Mutating a minibinder against a GNAT family N-acetyltransferase

The binder covers a surface of this Bacillales enzyme made largely of loops. It offers aromatic side chains, including Tyr45, Tyr54, Tyr80 and His159, among charged ones such as Lys44, Asp75 and Lys125. All structures and binding effects here are computed, not measured.

Target sequence: MNVTLAPIPYEDKSILFQLIQLYRYDSSEFDGHALTAHGLYSYKYLDHQWTESYRRPLLVKVDGEIAGFALLILDVPKQYTKRSTAEQTNVVSDFFIMRKFRGRGVGKKVAFQLFEQFQGIWEIKQTEGNVAAQIFWEKVISQYPNGEIVEEKLLNNDHWKGKVVVFSC

Starting binder, 71 residues in four helices: QSRSEAWARMGAKVERMKEKLKKDYGLSEKKIERVVDAYPNPDEAGGFPELLAEYLDDDRAKVDEVEALLD

This is the structural model for those sequences.
Amino acid sequence: MNVTLAPIPYEDKSILFQLIQLYRYDSSEFDGHALTAHGLYSYKYLDHQWTESYRRPLLVKVDGEIAGFALLILDVPKQYTKRSTAEQTNVVSDFFIMRKFRGRGVGKKVAFQLFEQFQGIWEIKQTEGNVAAQIFWEKVISQYPNGEIVEEKLLNNDHWKGKVVVFSC
Amino acid sequence: QSRSEAWARMGAKVERMKEKLKKDYGLSEKKIERVVDAYPNPDEAGGFPELLAEYLDDDRAKVDEVEALLD
């Protein structure tokens, strides 16, 4: 099983938007995203994936088949992180594996490739009700060689509830 | 270095937005901080566009003026 991660070029924006529809549907029981009047999940600032150099949109493929995506925010200054106090922090903004490929280690292989390619301090958020995501990230982080949990905090504020993990690799 | 420059440009846009929200629209410091916190990842649930519209009383002209500062 060959798992690859590659940049999504702007000409493939529509592919990412279609995958975001599946992602938003899949997560809607936890985060409450609503459809627009046109029957689509909104992602209003999608163009930032290509206009903002600190954004990194990556396509996941398994044996050449589209299998999901990872959207990253790189080198986030400490004033914009939720918990990290590092001068620069990498953030997993959105992470999605198609159901067909779940339970096969694809998500772990993707996460390890991210950590290998973008070593440093990571901040990863998991919505309170999304137990599967919490279990996934806990397992992946614990299994990554020479990684260290710097901080783990439950947040409960007016607009967001969940777990934030700061991880060093 | 180019990511660092991109973040610096984003920071400058945020400062211009904060000034406009405070001086022209009279938002409280707490509301301004809330909007600023939402902007770096604006597509989160309850994110920047919804929050900005709510705080500007769904005034399309005001929302458009603020968004124009951000490109």
């Amino acid at each position: 099983m060959n798992v690859t991660l590659a940049p999504i070029p702007y000409e493939d924006k529509s592919i990412l938007f279609q995958l975001i529809q599946l992602y938003r549907y899949d997560s809607s029981e936890f985060d409450g995203h609503a459809l627009t009047a046109h029957g689509l999940y909104s992602y209003k600032y999608l163009d930032h994936q290509w206009t903002e150099s600190y954004r990194r949109p990556l396509l996941v493929k398994v044996d050449g088949e589209i299998a999901g995506f990872a959207l990253l925010i790189l080198d986030v200054p400490k004033q914009y992180t939720k918990r990290s106090t590092a001068e620069q922090t990498n953030v997993v903004s959105d992470f999605f594996i198609m159901r067909k490929f779940r339970g096969r280690g694809v998500g772990k292989k993707v996460a390890f490739q991210l950590f290998e390619q973008f070593q440093g301090i990571w901040e990863i958020k998991q919505t309170e009700g999304n137990v599967a995501a919490q279990i996934f990230w806990e397992k992946v982080i614990s299994q990554y060689p020479n990684g260290e949990i710097v901080e783990e905090k439950l947040l409960n504020n007016d607009h967001w509830k969940g777990k934030v993990v700061v991880f060093s690799c | 270095q180019s990511r660092s420059e991109a973040w610096a440009r984003m920071g400058a846009k945020v400062e211009r937005m904060k000034e406009k929200l405070k001086k022209d629209y009279g938002l409280s410091e707490k509301k301004i901080e809330r909007v600023v916190d939402a902007y770096p990842n604006p597509d989160e649930a309850g994110g920047f566009p919804e929050l900005l519209a709510e705080y500007l009383d769904d005034d399309r002209a005001k929302v458009d003026e603020v968004e124009a500062l951000l490109d």

Mutations are always in the binder. Each design is built from and compared with the parent, the best design so far.

1. How would you describe the impact of Ala45 to Asp and Glu67 to Arg? Result: Negative, most likely. Loop residue 45 now puts a negative charge beside target Asp31, while Arg67 in helix 4 replaces a salt bridge to target Lys44 with a like charge. Either repulsion could be responsible.

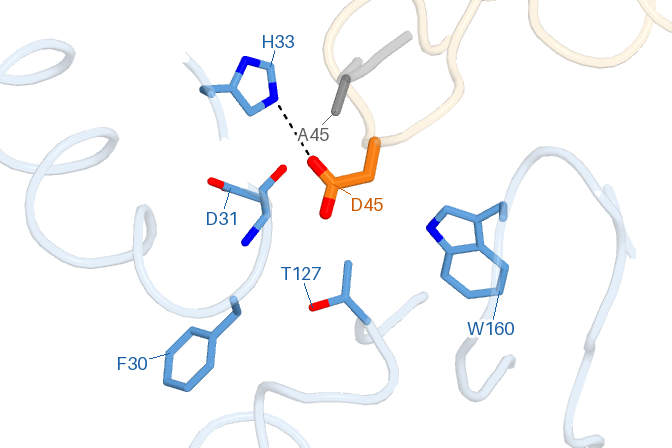
Ala45 to Asp near target Asp31 and His33, with the old side chain gray, the new one orange and target residues blue. In every panel, a dashed line is a polar contact in that particular model; the discussion ignores those that don't recur across predictions.

2. Do Ala6 to Val and Glu67 to Pro improve predicted binding? Result: No, predicted binding declines sharply, and no reliable pose emerges. Branched valine may crowd target Tyr54, where Ala6 rests in helix 1, and proline may disrupt helix 4.

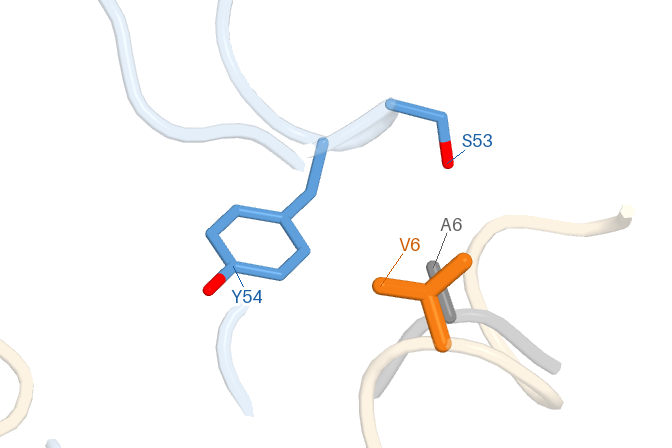
Ala6 to Val beside target Ser53 and Tyr54.

3. Would Arg34 to Val and Glu67 to Arg raise or lower predicted binding? Result: Lower it, most likely. Val34 in helix 2 keeps the contact with target His159. Arg67 again forfeits the salt bridge to target Lys44, making it the likelier cause.

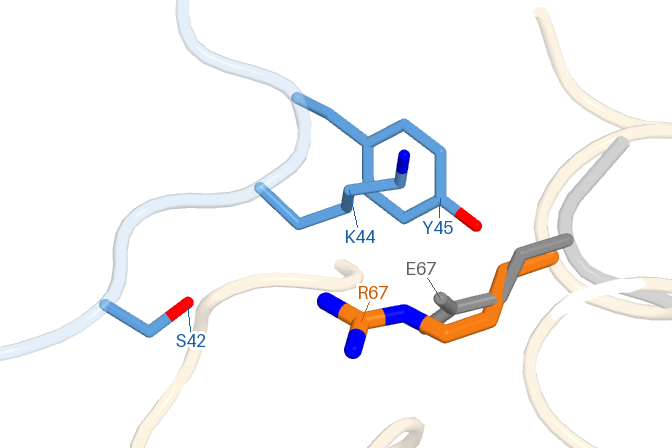
Glu67 to Arg near target Lys44 and Tyr45, with the old binder overlaid on the new pose.

4. Do Met10 to Leu and Glu67 to Arg cost us anything? Result: Yes, much predicted binding is lost, with no dependable pose. Flexible Met10 in helix 1 lies against target Tyr54 and Tyr80; leucine may fit less well, compounding the charge reversal.

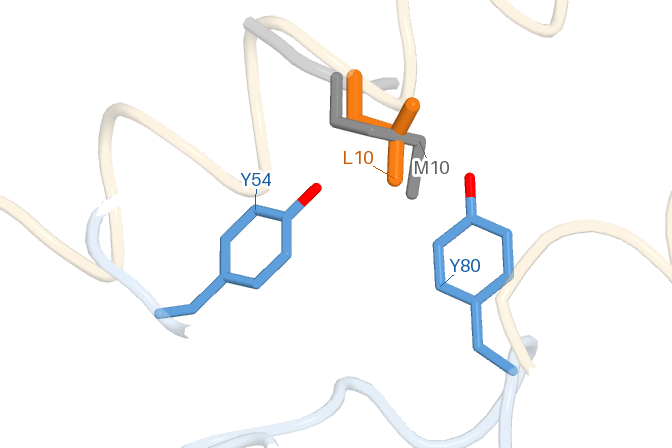
Met10 to Leu beside target Tyr54 and Tyr80.

5. Is the design with Ala6 to Ser, Met10 to Leu and Asp43 to Thr predicted to be affinity-enhancing, affinity-reducing or neutral? Result: Affinity-reducing, as modelled. Ser6 gains a hydrogen bond to target Ser53, but Leu10 loses target Tyr54. The pose shifts, and loop residue 43 leaves the backbone of target Lys44 and Tyr45 for target Tyr80, Val91 and Lys125.

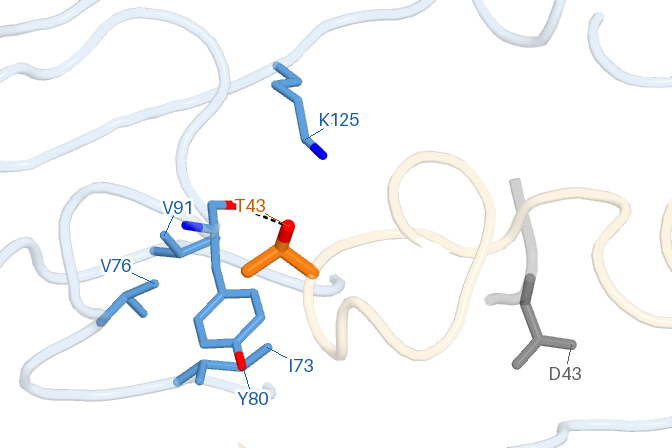
Asp43 to Thr near target Tyr80, Val91 and Lys125, with the old binder overlaid on the new pose.

6. What is the impact of Arg34 to Ile and Leu51 to Lys? Result: Positive, most likely, and this becomes the parent. Ile34 still meets target His159, which Lys51 in helix 3 now grazes. Binder Asp37 gains a hydrogen bond and packing with that histidine, a possible source of the improvement.

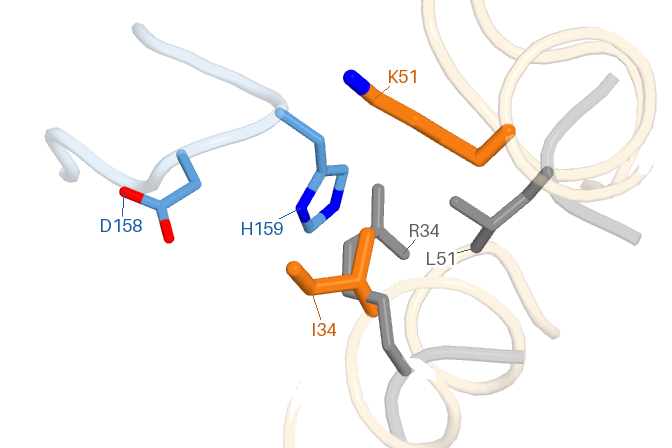
Arg34 to Ile and Leu51 to Lys near target Asp158 and His159.

7. Is binding expected to improve with Glu44 to Phe and Glu50 to Asn? Result: Yes, predicted binding improves, and both are carried forward. Loop residue 44 trades a salt bridge to target Lys125 for a glancing touch on target His33, and Asn50 has no steady contact. The benefit may be indirect, since binder Tyr39 gains a hydrogen bond to target Tyr54.

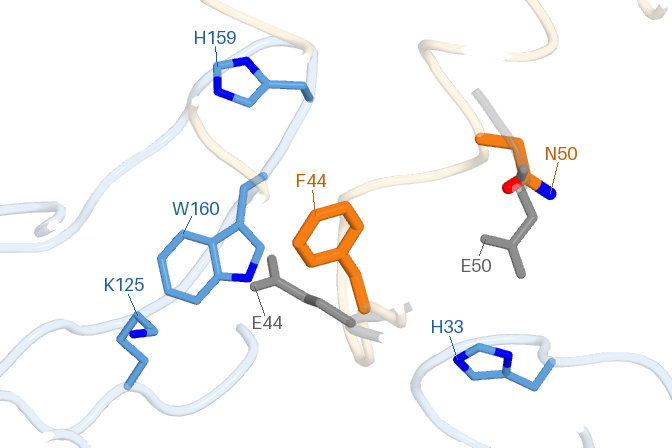
Glu44 to Phe and Glu50 to Asn near target His33 and Lys125.

8. Do Arg9 to Lys and Asp43 to Trp raise or lower computed binding? Result: Lower it, most likely. Neither side chain at position 9 steadily engages the target. Trp43 keeps contact with target Tyr43 but loses aspartate's salt bridge to target Arg24 and hydrogen bond to the target Lys44 backbone, suggesting that bulk cannot replace those polar links.

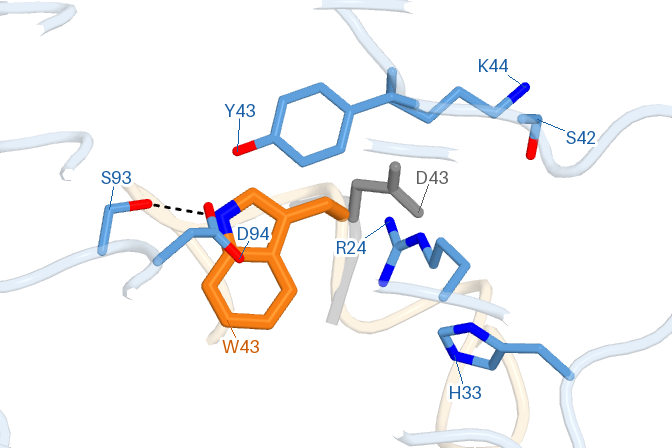
Asp43 to Trp near target Arg24, Tyr43 and Lys44.

9. Is there a cost to Ala6 to Arg and Phe48 to Val? Result: Yes, a large predicted loss. Arg6 adds a hydrogen bond to target Ser53, but binder Tyr39 loses its bond to target Tyr54. Position 48 in helix 3 has no steady target contact before or after.

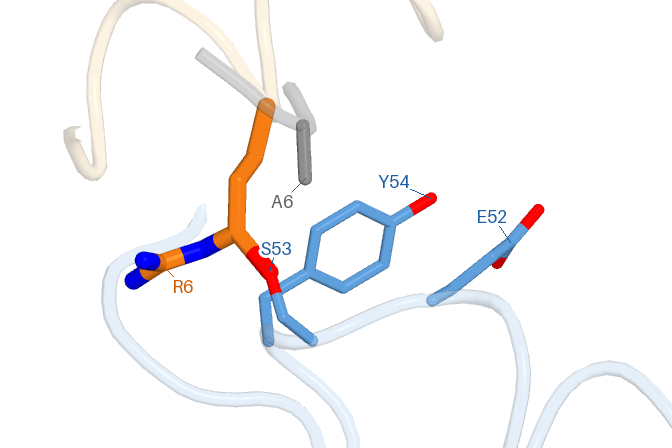
Ala6 to Arg beside target Glu52, Ser53 and Tyr54.

10. How would you classify Arg9 to Leu with Phe48 to Val? Result: Affinity-reducing, by prediction. Leu9 stays clear of the target and Val48 only brushes target His159 and Trp160, so their contacts explain little. Design 9 shares Val48 and fares worse, which casts suspicion on its Arg6.

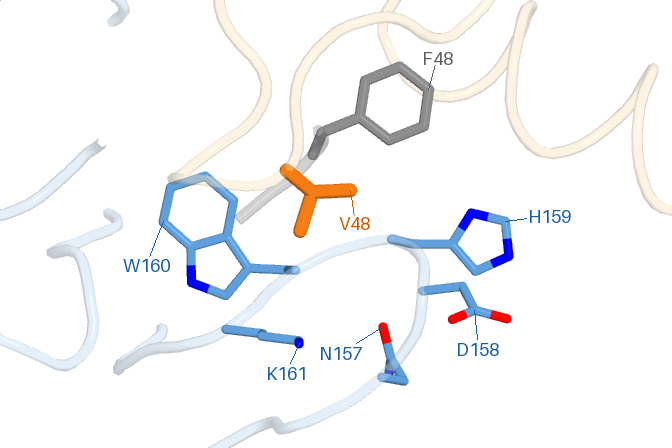
Phe48 to Val near target His159 and Trp160.

11. What effect do Ala6 to Glu, Phe48 to Leu and Ala68 to Glu have? Result: Strongly negative, most likely. Glu6 hydrogen-bonds to target Ser53 and Leu48 reaches target Tyr45, while Glu68 makes no lasting contact. However, binder Arg3 and Trp7 lose contacts with target Leu74, and Met10 leaves target Tyr54, as though a larger residue 6 unseats helix 1.

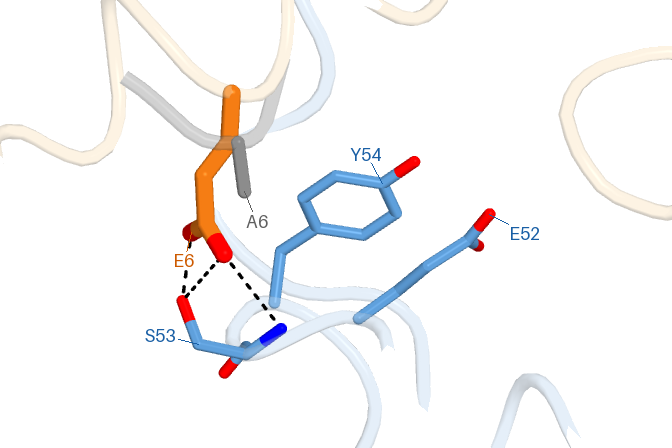
Ala6 to Glu beside target Glu52, Ser53 and Tyr54.

12. Do Asp37 to Ser and Ala68 to Phe improve on the parent? Result: No, predicted binding declines. Ser37 in helix 2 still hydrogen-bonds to target His159, but its backbone bond to target Lys82 may not make up for the salt bridge lost there. Phe68 finds no steady partner.

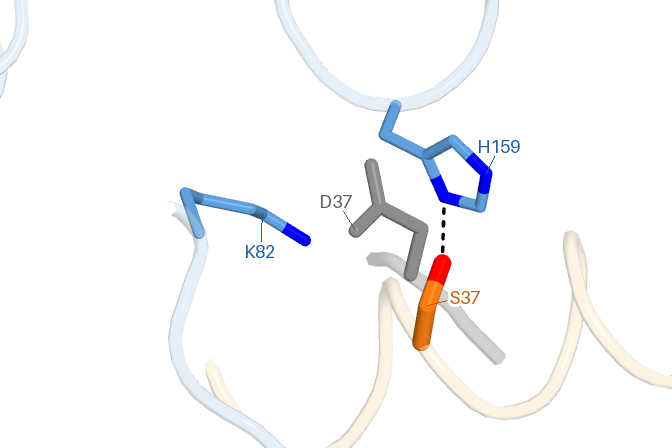
Asp37 to Ser near target Lys82 and His159.

13. Would Ser2 to Leu and Ala68 to Ile raise or lower modelled binding? Result: Lower it greatly, most likely. Near the binder's N-terminus, Leu2 loses serine's backbone hydrogen bond to target Ser53, and neighboring Arg3 loses packing there too. Ile68 does not engage the target, so disturbance at the start of helix 1 is a plausible cause.

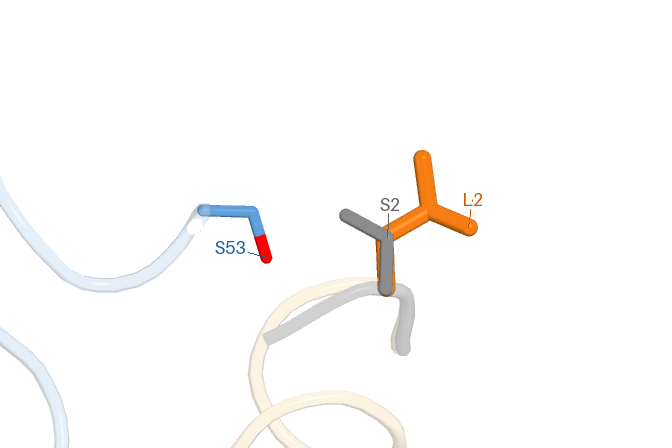
Ser2 to Leu beside target Ser53.

14. Do Pro40 to Val, Asn41 to Pro and Phe44 to Glu cost any predicted binding? Result: No, the design gains predicted binding and becomes the parent. The pose shifts: Val40 meets target Tyr80 and Lys82 in place of Ile73 and Arg55, and Pro41 trades a hydrogen bond to target Ser93 for packing on target Val76. The restored Glu44 only skims target His33. Nonpolar loop residues may suit this patch, though no mutation is tested alone.

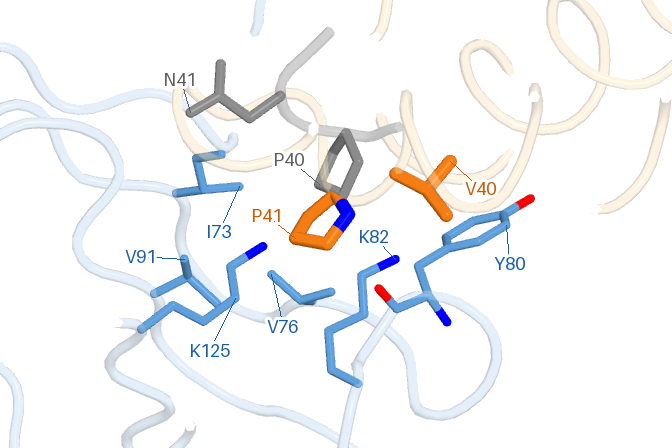
Asn41 to Pro and Pro40 to Val near target Val76, Tyr80 and Lys82, with the old binder overlaid on the new pose.

15. Are Pro41 to Lys and Asp43 to Asn expected to enhance affinity, reduce it or leave it alone? Result: They are predicted to reduce it greatly. Lys41 moves from target Val76 to Tyr80, and uncharged Asn43 loses the salt bridge that aspartate now makes with target Lys125. The pose shifts, and binder Asp37 and Ala38 stop packing against target His159.

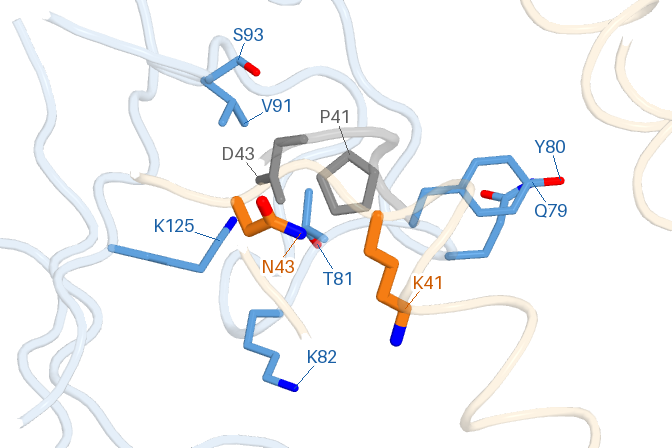
Pro41 to Lys and Asp43 to Asn near target Tyr80, Ser93 and Lys125.

16. How would you describe the impact of Ala6 to Leu and Asp37 to Asn? Result: Very negative, most likely. Leu6 adds contact with target Ser53, but binder Ser2 loses its hydrogen bond there. Asn37 gives up both target His159 and the salt bridge to target Lys82, again suggesting that the charge matters.

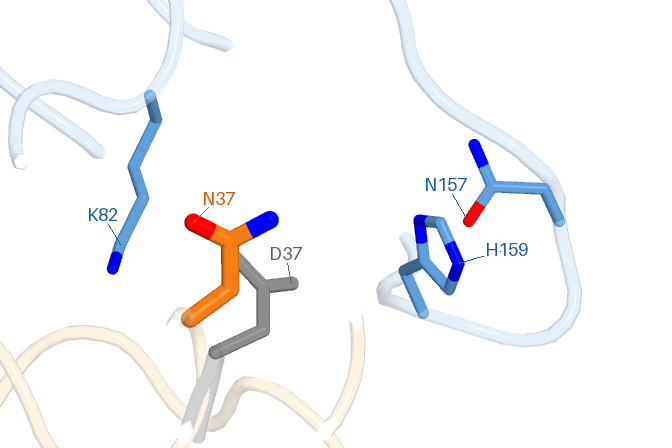
Asp37 to Asn near target Lys82 and His159.

17. Is predicted binding better with Pro41 to Val, Tyr55 to Lys and Leu70 to Gly? Result: No, predicted binding falls steeply. In a shifted pose, Val41 leaves target Val76 and only grazes target Tyr80. Lys55 in helix 3 loses tyrosine's hydrogen bond to target Asp158, and Gly70 in helix 4 has no side chain to lay against target Tyr45.

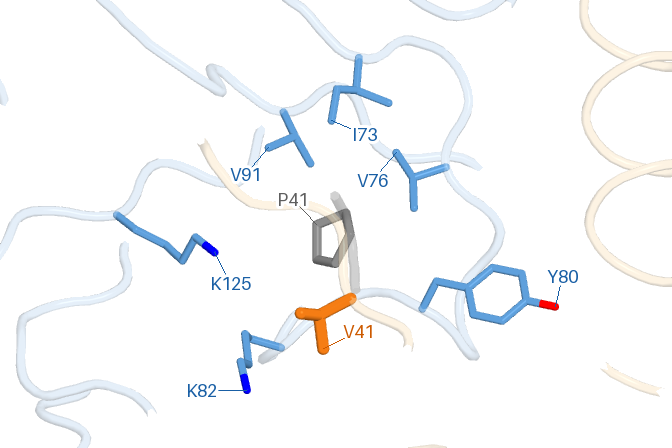
Pro41 to Val near target Val76 and Tyr80.

18. Would Ala6 to Leu, Arg9 to His and Asp71 to Arg raise or lower predicted binding? Result: Lower it markedly, most likely, and no trustworthy pose is found. In the parent, Ala6 touches target Tyr54, Arg9 now forms a salt bridge with target Glu52, and terminal Asp71 rests on target Tyr45. Disturbing any of these could contribute.

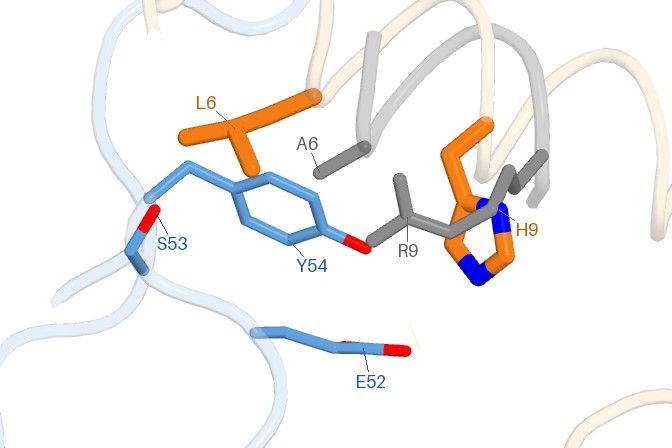
Ala6 to Leu and Arg9 to His near target Glu52, Ser53 and Tyr54.

19. Do we lose anything with Ala6 to Gln, Ala38 to Glu and Tyr39 to Gln? Result: Yes, a great deal of predicted binding. Gln6 spreads across target Glu52, Ser53 and Tyr54. In helix 2, Glu38 gives up packing on target His159, and Gln39, like the tyrosine, makes only light contact. Helix 4 also loses contacts with target Tyr45.

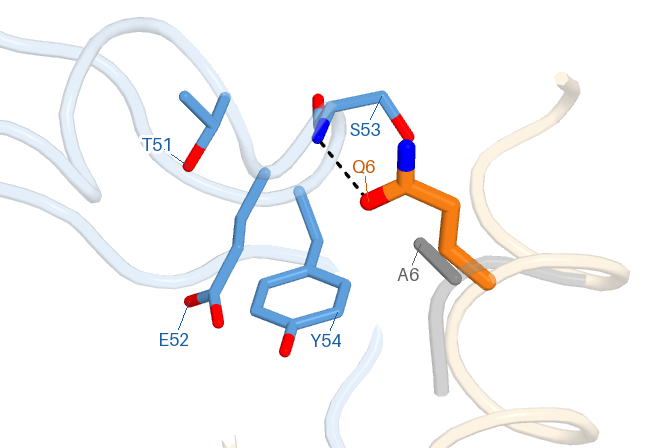
Ala6 to Gln beside target Glu52, Ser53 and Tyr54.

Design 14 is the best overall, with a confidently modelled interface and far better predicted binding than the start. It carries Arg34 to Ile, Pro40 to Val, Asn41 to Pro, Glu50 to Asn and Leu51 to Lys.

Final binder: QSRSEAWARMGAKVERMKEKLKKDYGLSEKKIEIVVDAYVPPDEAGGFPNKLAEYLDDDRAKVDEVEALLD

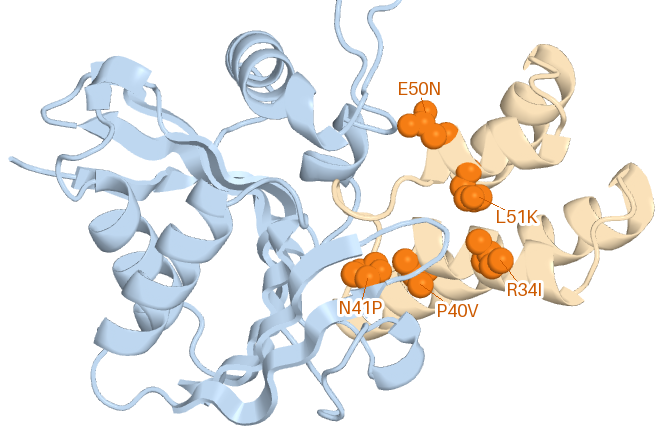
The final complex, with the target pale blue, the binder pale orange and side chains that differ from the start as orange spheres.

What does this target want? The predictions favor keeping helix 1 intact: binder Ser2 at target Ser53, Arg3 paired with target Asp75, the large Trp7 ring against target Tyr54, Val76 and Tyr80, and flexible Met10 across those two tyrosines. Position 6 appears to need a small side chain. Every design replacing Ala6 fares worse, even with added hydrogen bonds, although each also carries other mutations.

Elsewhere, the models favor nonpolar binder Val40 and Pro41 against target Tyr80 and Val76, Ala38 against target His159, and Leu70 against target Tyr45. They favor acidic binder residues 37, 43 and 67 facing target Lys82, Lys125 and Lys44 respectively, with binder Lys51 and Tyr55 meeting target Asp158. They argue against enlarging Ala6, neutralizing or reversing those acidic charges, and replacing Pro41 once the loop rests on target Val76.